Client: The target is the ATP-binding protein from the Terrabacteria group, possibly one domain of it. The binder, a 63-residue minibinder, covers an exposed strand, the helix beside it and the loops around them. Here are the two sequences.

Target: MTTEASRMTRGKGPRVVVVGPCASGKTTLVENLKSVGVDARVSGQEHSAIRNLWQRLEPDVLIALDLDLETLRERRYPTWSAGLYDVQHRRLEEAFEAADVTIDTSETPEEDVLEVALAVIAHYRASSE

Starting binder: MKLKFNFRGNPMQKEVLKEFRKIKKEIRKLGGKLSKKEQENLLYSKLIKLMKKAQEEEKKKKQ

Backbone model:
């Protein structure tokens, strides 16, 4: 019986759900979390008129990623309108309000985003004991 | 969950991450004295404290 054994069960929980507008880095974060054994899922909340669609994934930890319109345009969608940006944020409103952490990725390296996410997950695990 | 941060529109996020990078460098100087797992635990504990402090400062401004 060791601390290593209890850490090997982290793949059984928590269920981590990631939300955010297009180009916010959701997929990259989820893939990085999966690579270290975390049960992580992307929610398509930014595409849903159902404001609480993310809840269907039954998250234990909800992580919201955000970015400014300029960065969204630089990363992927150079002609993305302010209107579409605002629509996605309205769709995400309840998820952002519920999130355990919201991270601005506009000037945040992917490594730092991952480390913040891991810290929140570790905090959840310590609080659940 | 007992911990809730919301950095959206929060000017303190940049400062939290800046301090986090400083702490990461300091902990790496102790690498020979601490295992990798001990370094990670210490790093994440300190990051959570920074995030909680930023959250508390935001709440004071909203009064």
């Amino acid at each position: 019986m060791t601390t290593e054994a209890s850490r090997m069960t982290r793949g059984k929980g928590p269920r981590v759900v990631v939300v955010g507008p297009c180009a916010s880095g959701k997929t990259t974060l989820v893939e990085n979390l999966k690579s270290v054994g975390v049960d992580a899922r992307v929610s398509g909340q930014e595409h849903s008129a159902i404001r609480n669609l993310w809840q269907r994934l039954e998250p234990d930890v909800l992580i919201a990623l955000d970015l400014d319109l300029e960065t969204l345009r630089e990363r992927r969608y150079p002609t993305w309108s302010a209107g579409l940006y605002d629509v996605q944020h309205r769709r995400l409103e309840e998820a952002f309000e519920a999130a355990d952490v919201t991270i601005d990725t506009s000037e945040t390296p992917e490594e730092d985003v991952l480390e913040v996410a891991l810290a929140v997950i570790a905090h959840y695990r310590a609080s659940s004991e | 969950m007992k911990l809730k941060f919301n950095f959206r529109g929060n000017p303190m996020q940049k400062e939290v991450l800046k301090e986090f990078r400083k702490i990461k460098k300091e902990i790496r100087k102790l690498g020979g004295k601490l295992s990798k797992k001990e370094q990670e635990n210490l790093l994440y504990s300190k990051l959570i404290k920074l995030m909680k402090k930023a959250q508390e400062e935001e709440k004071k401004k909203k009064q």

What holds the two together at the outset?

Consultant: Two kinds of contact. On the binder, Phe5 and Phe7 sit on a short strand that pairs, backbone to backbone, with target residues Asp100 and Thr102. From binder helix 2, Tyr44, Leu47, Ile48 and Met51 lay greasy surface on target helix residues such as Val116 and Ala119. Around these, binder Lys14, Arg21 and Lys24 face the target acids Glu107, Asp112 and Glu115. The structures are models, and every effect on binding discussed here is a computed interface score, not a laboratory measurement.

Client: Start with Q13E, on binder helix 1. What does it do?

Consultant: It is predicted to bind more weakly than the parent sequence, which stays unchanged. Gln13 hydrogen-bonds through its side chain to the backbone of target Asp104 and rests against that residue. With Glu13, the model finds no reliable placement for the binder. A likely reason is that the substitution puts a negative charge beside an aspartate.

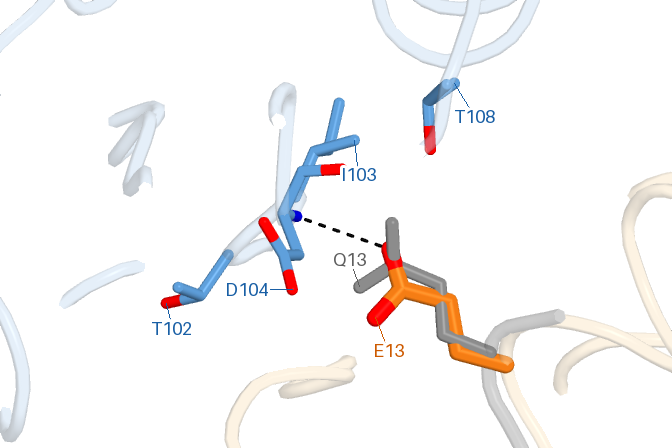
Q13E near target residues Thr102, Ile103, Asp104 and Thr108, with the old side chain in gray, the new one in orange and the target in blue. Here and below, any dashes link polar atoms that lie close in one sampled model; the discussion ignores those that don't recur across predictions.

Client: Next, three substitutions together: L3K in the loop before the strand, F5W on the strand and I48L on helix 2.

Consultant: This variant is predicted to be severely damaging, so the parent sequence stands. Leu3 only grazes target Asp100 and His123, but Phe5 covers Val101 as well as pairing with the target strand, and Ile48 sits against Ala119 and His123. None of these contacts can be relied on in the new model. Tryptophan may simply be too bulky at position 5, though the trio leaves the blame unassigned.

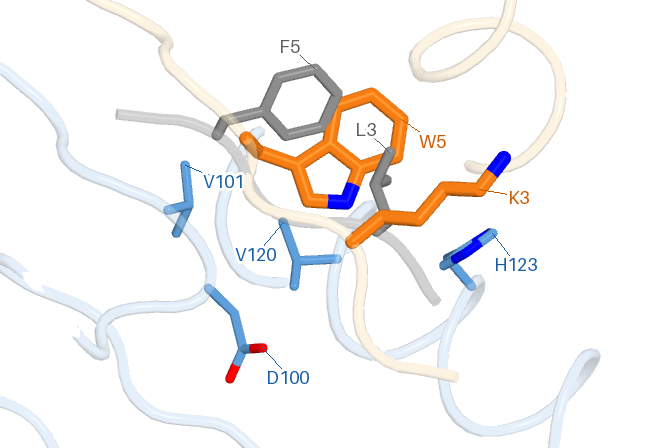
F5W and L3K beside target residues Asp100, Val101, Val120 and His123.

Client: What about L43V with I48G, both on helix 2?

Consultant: A large predicted loss; the parent sequence is kept. Leu43 has only a slight touch on target Glu115, whereas Ile48 fills space against Ala119 and His123. The variant has no dependable bound arrangement. Glycine has no side chain to replace isoleucine's greasy surface, which probably matters, but L43V is not tested separately here.

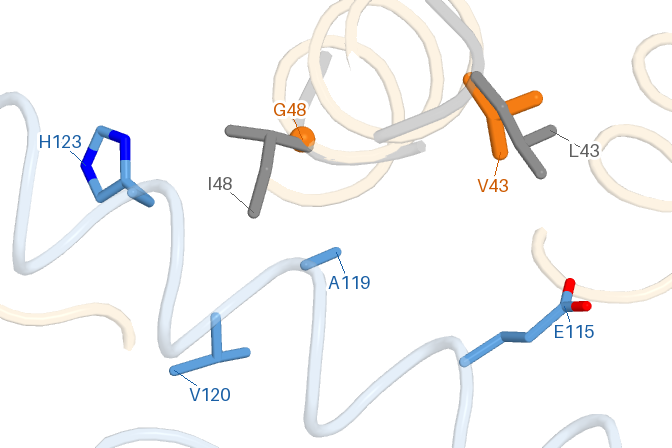
I48G and L43V, with the variant laid onto the earlier design's pose, near target residues Glu115, Ala119, Val120 and His123.

Client: And K37Y with L47S, also on helix 2?

Consultant: The pair is expected to be a far weaker binder, and the parent sequence does not change. Lys37 has no lasting contact with the target. Leu47 nestles against Val116 and Ala119, and the model loses any trustworthy docking once it becomes Ser47. Serine is small and polar, so it probably covers that greasy patch poorly.

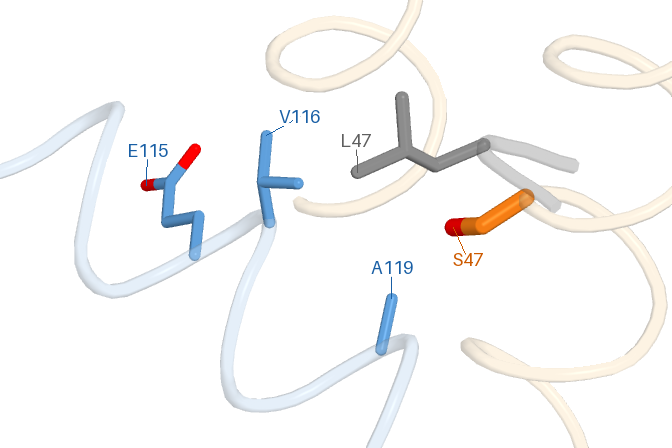
L47S beside target residues Glu115, Val116 and Ala119.

Client: Now K4R and F5I, neighbors at the start of the binder strand.

Consultant: Together they are predicted to bind more tightly, and this variant becomes the parent sequence. Ile5 keeps both the backbone pairing with Asp100 and Thr102 and the contact with Val101. Arg4 trades lysine's hydrogen bond to the Glu97 backbone for light touches on Glu97 through Asp100. Elsewhere, binder Leu3 now meets Val120, Arg8 meets Thr102 and Lys14 lies against Glu107. Perhaps the smaller greasy side chain at position 5 fits better, but the two substitutions are not separated.

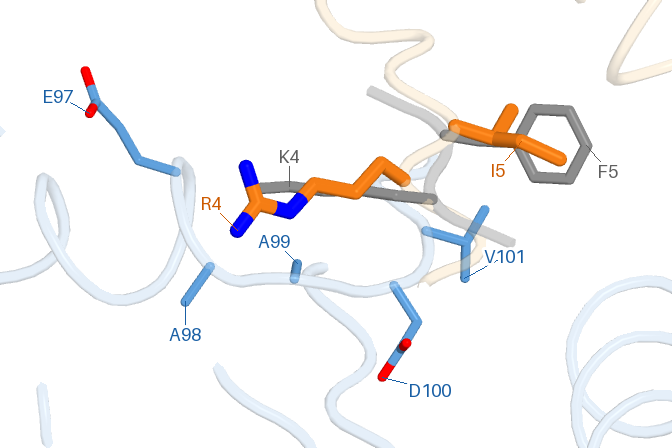
K4R and F5I near target residues Glu97, Ala98, Ala99, Asp100 and Val101.

Client: Then N6D on the strand, with L17M and F20Y on helix 1.

Consultant: The trio is predicted to boost binding, and it is carried forward as the parent sequence. Asp6, like Asn6, only brushes Thr102. Met17 keeps its contact with Asp112 and adds Val116. Tyr20 stays against Glu115 and now hydrogen-bonds to it, an option phenylalanine's side chain lacks; that may help. There are costs, too: Arg8 loses a salt bridge with Asp66, and Tyr44 loses a hydrogen bond to Glu115. No single substitution can claim the gain.

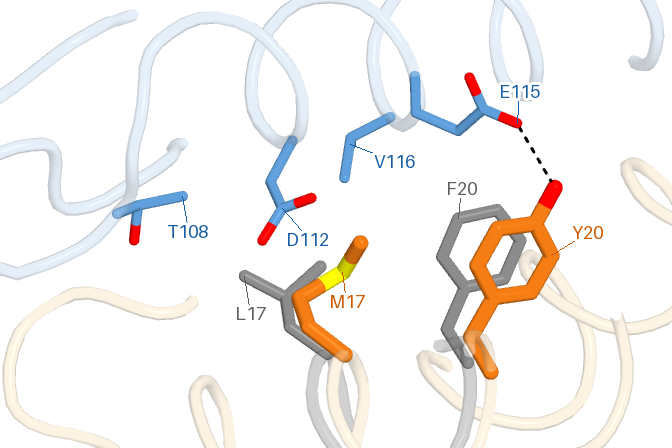
L17M and F20Y beside target residues Thr108, Asp112, Glu115 and Val116.

Client: How does R4K fare alongside F7Y on the strand and Y20H on helix 1?

Consultant: It is predicted to diminish binding, so the parent sequence remains. The polar contacts look healthy: Lys4 hydrogen-bonds to the backbone of Glu97, as Arg4 does, and also to that of Ala99. Tyr7 keeps its strand pairing with Thr102 and touches Ile103, and His20 still hydrogen-bonds to Glu115. Lys24 even gains salt bridges with Glu111 and Asp112. But Leu3 comes away from Val120, and both Met17 and Leu47 leave Val116. That lost greasy contact may outweigh the polar gains.

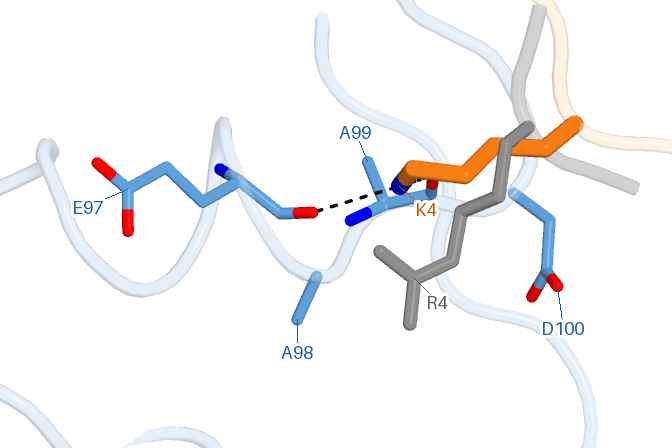
R4K near target residues Glu97, Ala98, Ala99 and Asp100.

Client: Suppose position 4 becomes aromatic, R4W, and helix 1 takes M17R.

Consultant: A steep predicted loss; the parent sequence holds. Arg4 hydrogen-bonds to the Glu97 backbone, and Met17 rests on Asp112 and Val116, but the new model offers no believable interface. Trp4 gives up a positive charge in an acidic neighborhood, a plausible handicap. Arg17 might be expected to like Asp112, so charge alone does not explain the result.

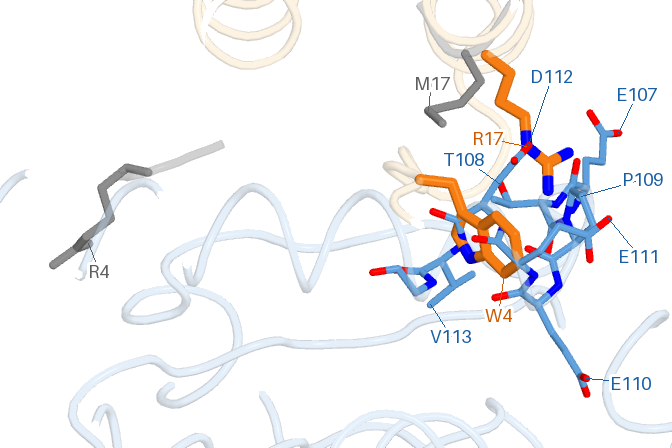
R4W and M17R, with the variant laid onto the earlier design's pose, near target residues Glu107 through Leu114.

Client: L30E, toward the end of helix 1?

Consultant: This one is predicted to be tolerated, with binding about the same, and the parent sequence is retained. Neither Leu30 nor Glu30 has a steady contact with the target. The likely reason is just that: a side chain away from the interface has little to gain or lose there.

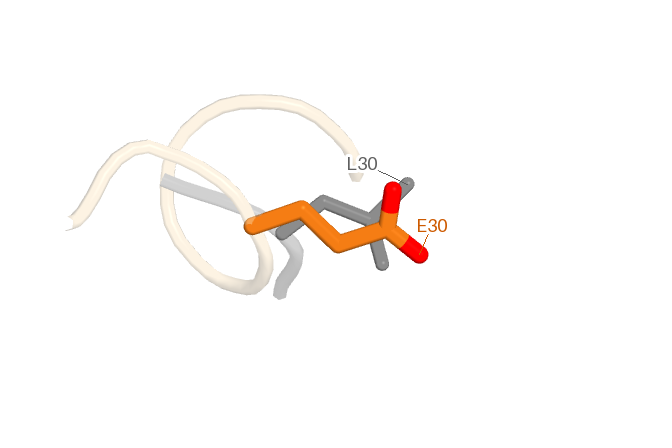
L30E, at a position with no target residue close enough to be drawn.

Client: What happens with L3W, R4E and F7T together?

Consultant: The variant is predicted to bind more weakly, and the parent sequence stays. Trp3 actually reaches more of the target, touching Asp100, Val120, His123 and Tyr124. Thr7 keeps the strand pairing and adds a side-chain hydrogen bond to the Asp104 backbone. Glu4, however, barely meets Asp100, and the whole binder shifts, costing Gln13 its contacts with Asp104. A negative charge at position 4, close to target acids, is a reasonable suspect, though not an isolated one.

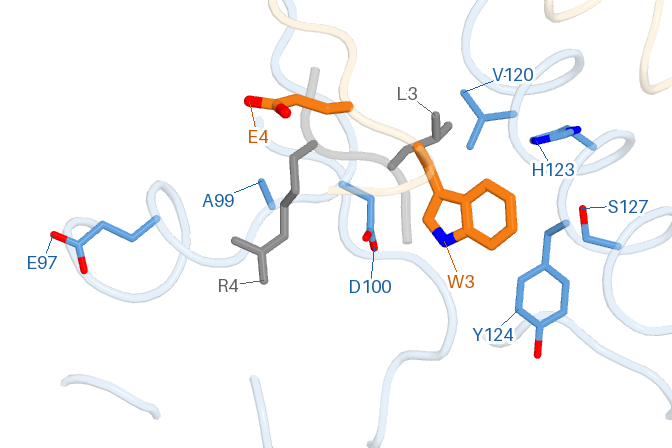
L3W and R4E near target residues Glu97, Asp100, Val120, His123 and Tyr124.

Client: Position 13 again, now Q13K, with K52S on helix 2.

Consultant: Predicted to be highly damaging; the parent sequence is unchanged. Gln13 holds the Asp104 backbone and also hydrogen-bonds to Thr108, while Lys52 just grazes His123. The variant gives no firm binding arrangement. Since Glu13 also fares worse, repulsion from Asp104 cannot be the full story. Perhaps the neutral amide suits this spot better than either charge, but K52S clouds the comparison.

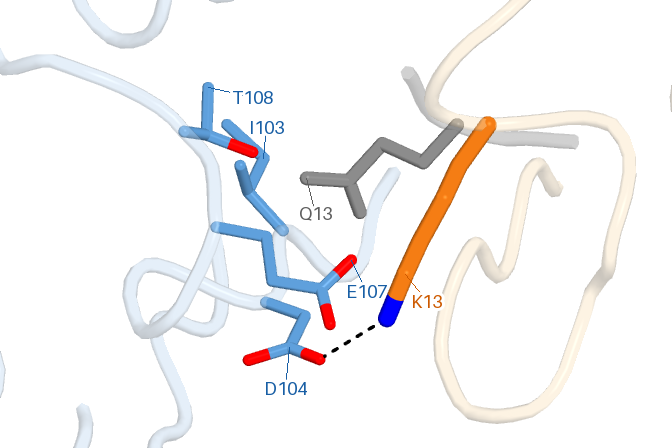
Q13K beside target residues Ile103, Asp104, Glu107 and Thr108.

Client: Try I5V on the strand, R21Y on helix 1 and L47I on helix 2.

Consultant: The trio is expected to be a much weaker binder, leaving the parent sequence in place. Ile5 covers Val101, Arg21 forms a salt bridge with Asp112, and Leu47 touches Glu115, Val116 and Ala119. The model cannot place the variant with any assurance. Valine and isoleucine are modest changes, so the loss of arginine's positive charge opposite Asp112 may weigh most, but that is unproven.

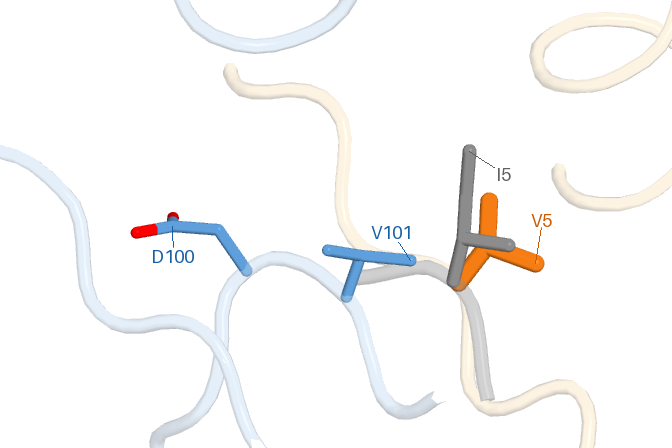
I5V beside target residues Asp100 and Val101.

Client: And I5V with R21M and L47H?

Consultant: Again, binding is predicted to drop sharply, and the parent sequence survives. The same three sets of contacts are at stake, and again no convincing complex emerges. Met21, like Tyr21, cannot form the salt bridge with Asp112, which fits the same inference. His47 is also more polar than leucine, so the cause stays shared.

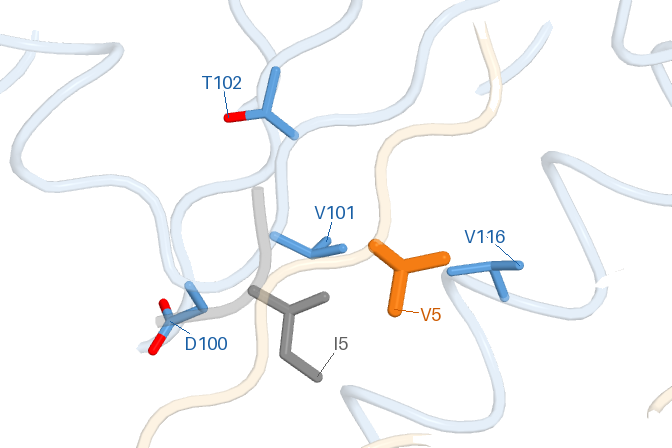
I5V, with the variant laid onto the earlier design's pose, near target residues Asp100, Val101, Thr102 and Val116.

Client: F7N on the strand, R8H just after it and K24E on helix 1?

Consultant: Predicted to be damaging, so the parent sequence is kept. Asn7 loses the steady pairing with Thr102 and only skims Thr102 and Asp104. His8 makes a hydrogen bond to Asp104 through its own backbone, but arginine's contacts with Asp66, Phe96 and Thr102 go. Glu24 replaces a salt bridge to Glu115 with a like charge nearby. Met1 picks up Val120 and His123 just as Leu3 leaves them. Swapping a greasy aromatic for a polar side chain at position 7 may hurt, but three changes overlap.

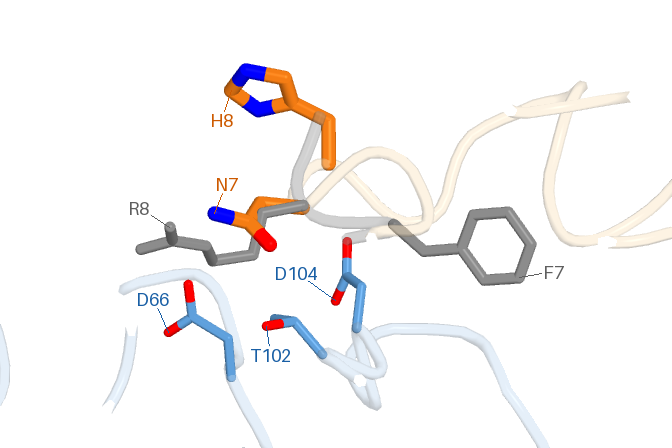
R8H and F7N, with the old binder laid onto the new pose, near target residues Asp66, Thr102 and Asp104.

Client: Keep K24E, but pair it with Y20K on the same helix.

Consultant: The pair is predicted to be neutral, and the parent sequence is not replaced. Tyr20's hydrogen bond to Glu115 disappears, but Lys20 forms a salt bridge with Asp112 and still rests on Glu115. Glu24 again sits near Glu115 with the same charge. The new positive charge at 20 plausibly offsets the one lost at 24.

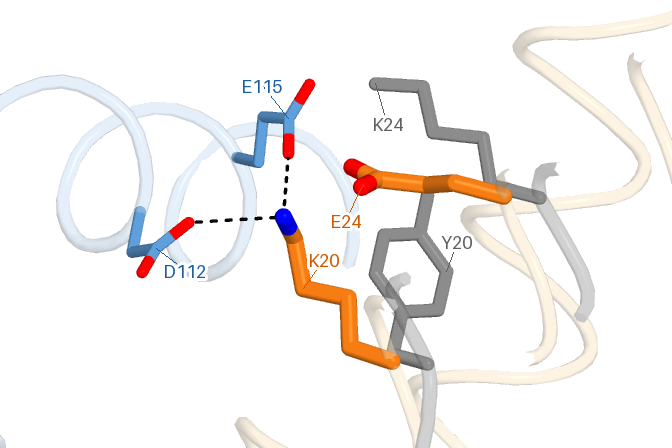
Y20K and K24E beside target residues Asp112 and Glu115.

Client: D6N, M17N and K24R?

Consultant: A very large predicted loss; the parent sequence carries on. Asp6 barely meets Thr102, Met17 covers Asp112 and Val116, and Lys24 pairs with Glu115. The variant settles into no credible interface. Arg24 preserves the positive charge and Asn6 is the starting residue, so polar Asn17 in place of greasy methionine is a fair suspect, no more.

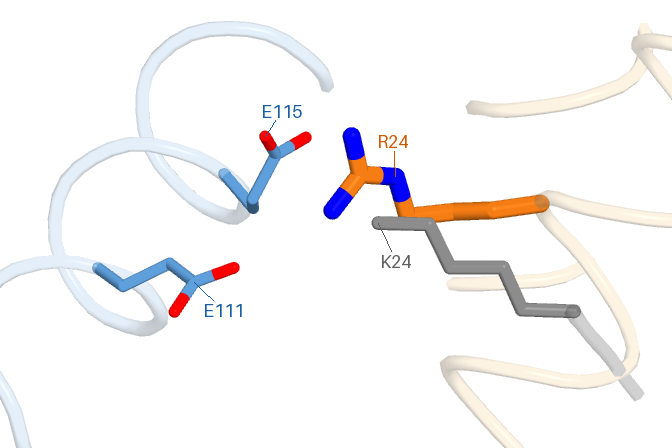
K24R beside target residues Glu111 and Glu115.

Client: What does L43E do, on its own, on helix 2?

Consultant: It is predicted to be advantageous, and it enters the parent sequence. As a single substitution, it takes the credit itself. The contacts do not explain why: Leu43 has no steady partner in this parent, Glu43 lies near Glu115 with the same charge, and binder Lys2 even loses its contact with Asp100.

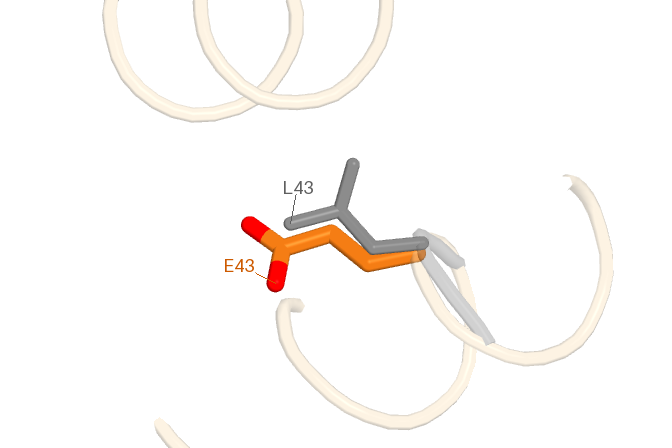
L43E, at a position with no target residue close enough to be drawn.

Client: And R8K with N10G, in the loop between strand and helix 1?

Consultant: A predicted gain, and the variant becomes the parent sequence. Lys8 gives up arginine's contacts with Asp66, Phe96 and Thr102 and barely meets Asp104; neither Asn10 nor Gly10 has a steady contact. The improvement shows at Phe7, which now pairs with the Asp104 backbone and covers Ile103 and Thr108. Gln13 loses its contacts with Asp104 and Thr108 in exchange. Fuller burial of a greasy aromatic may explain the gain, but the two substitutions are not separated.

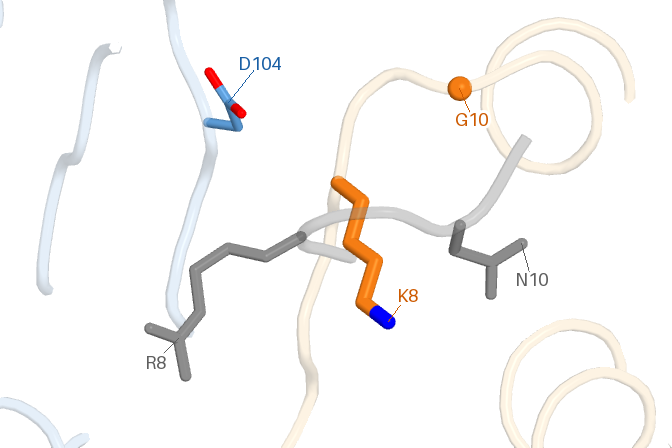
R8K and N10G, with the old binder laid onto the new pose, near target residue Asp104.

Client: Where does that leave the design?

Consultant: This last parent sequence is the best overall, and it is predicted to bind far more tightly than the starting one. It carries K4R, F5I, N6D, R8K, N10G, L17M, F20Y and L43E.

Final binder: MKLRIDFKGGPMQKEVMKEYRKIKKEIRKLGGKLSKKEQENLEYSKLIKLMKKAQEEEKKKKQ

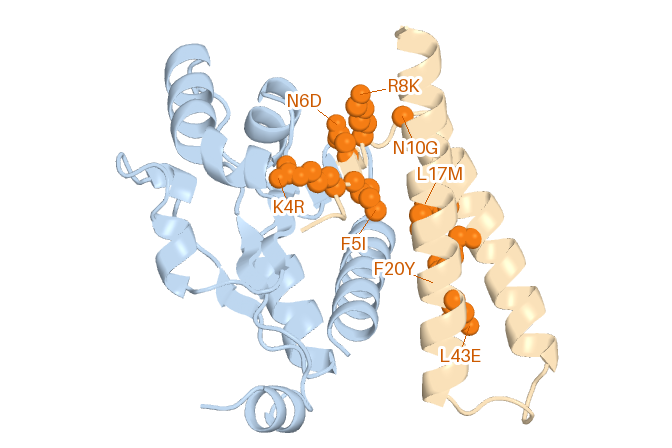
The whole final complex, with the target in pale blue, the binder in pale orange and the side chains that differ from the start as orange spheres.

Client: So what does this target want from a binder?

Consultant: The predictions favor a greasy core with positive charges around it. On the strand, they favor isoleucine at 5 and phenylalanine at 7, pairing with target residues 100 to 104; tyrosine, threonine and asparagine at 7 all appear in weaker variants. On helix 2, Leu47 and Ile48 cover Val116, Ala119 and His123, and every replacement tried there sits in a variant that fares far worse, always with other changes. Tyr44 and Met51 add to that surface but are never varied.

Around the core, a positive side chain suits position 4, near Glu97, and position 21, opposite Asp112. Lys14 faces Glu107 but is untested. At 20 and 24, tyrosine with lysine works, and lysine with glutamate scores about the same, so the balance of charge may matter more than either residue. Methionine is the best choice seen at 17, while arginine and asparagine appear only in failing combinations.

The things to avoid are negative charge at 4 or 13, and small or polar side chains in the greasy patch. Position 13 keeps some doubt, because the final model no longer shows Gln13 touching the target. Away from the contacts, position 30 is forgiving, and glutamate at 43 helps for reasons the model does not reveal.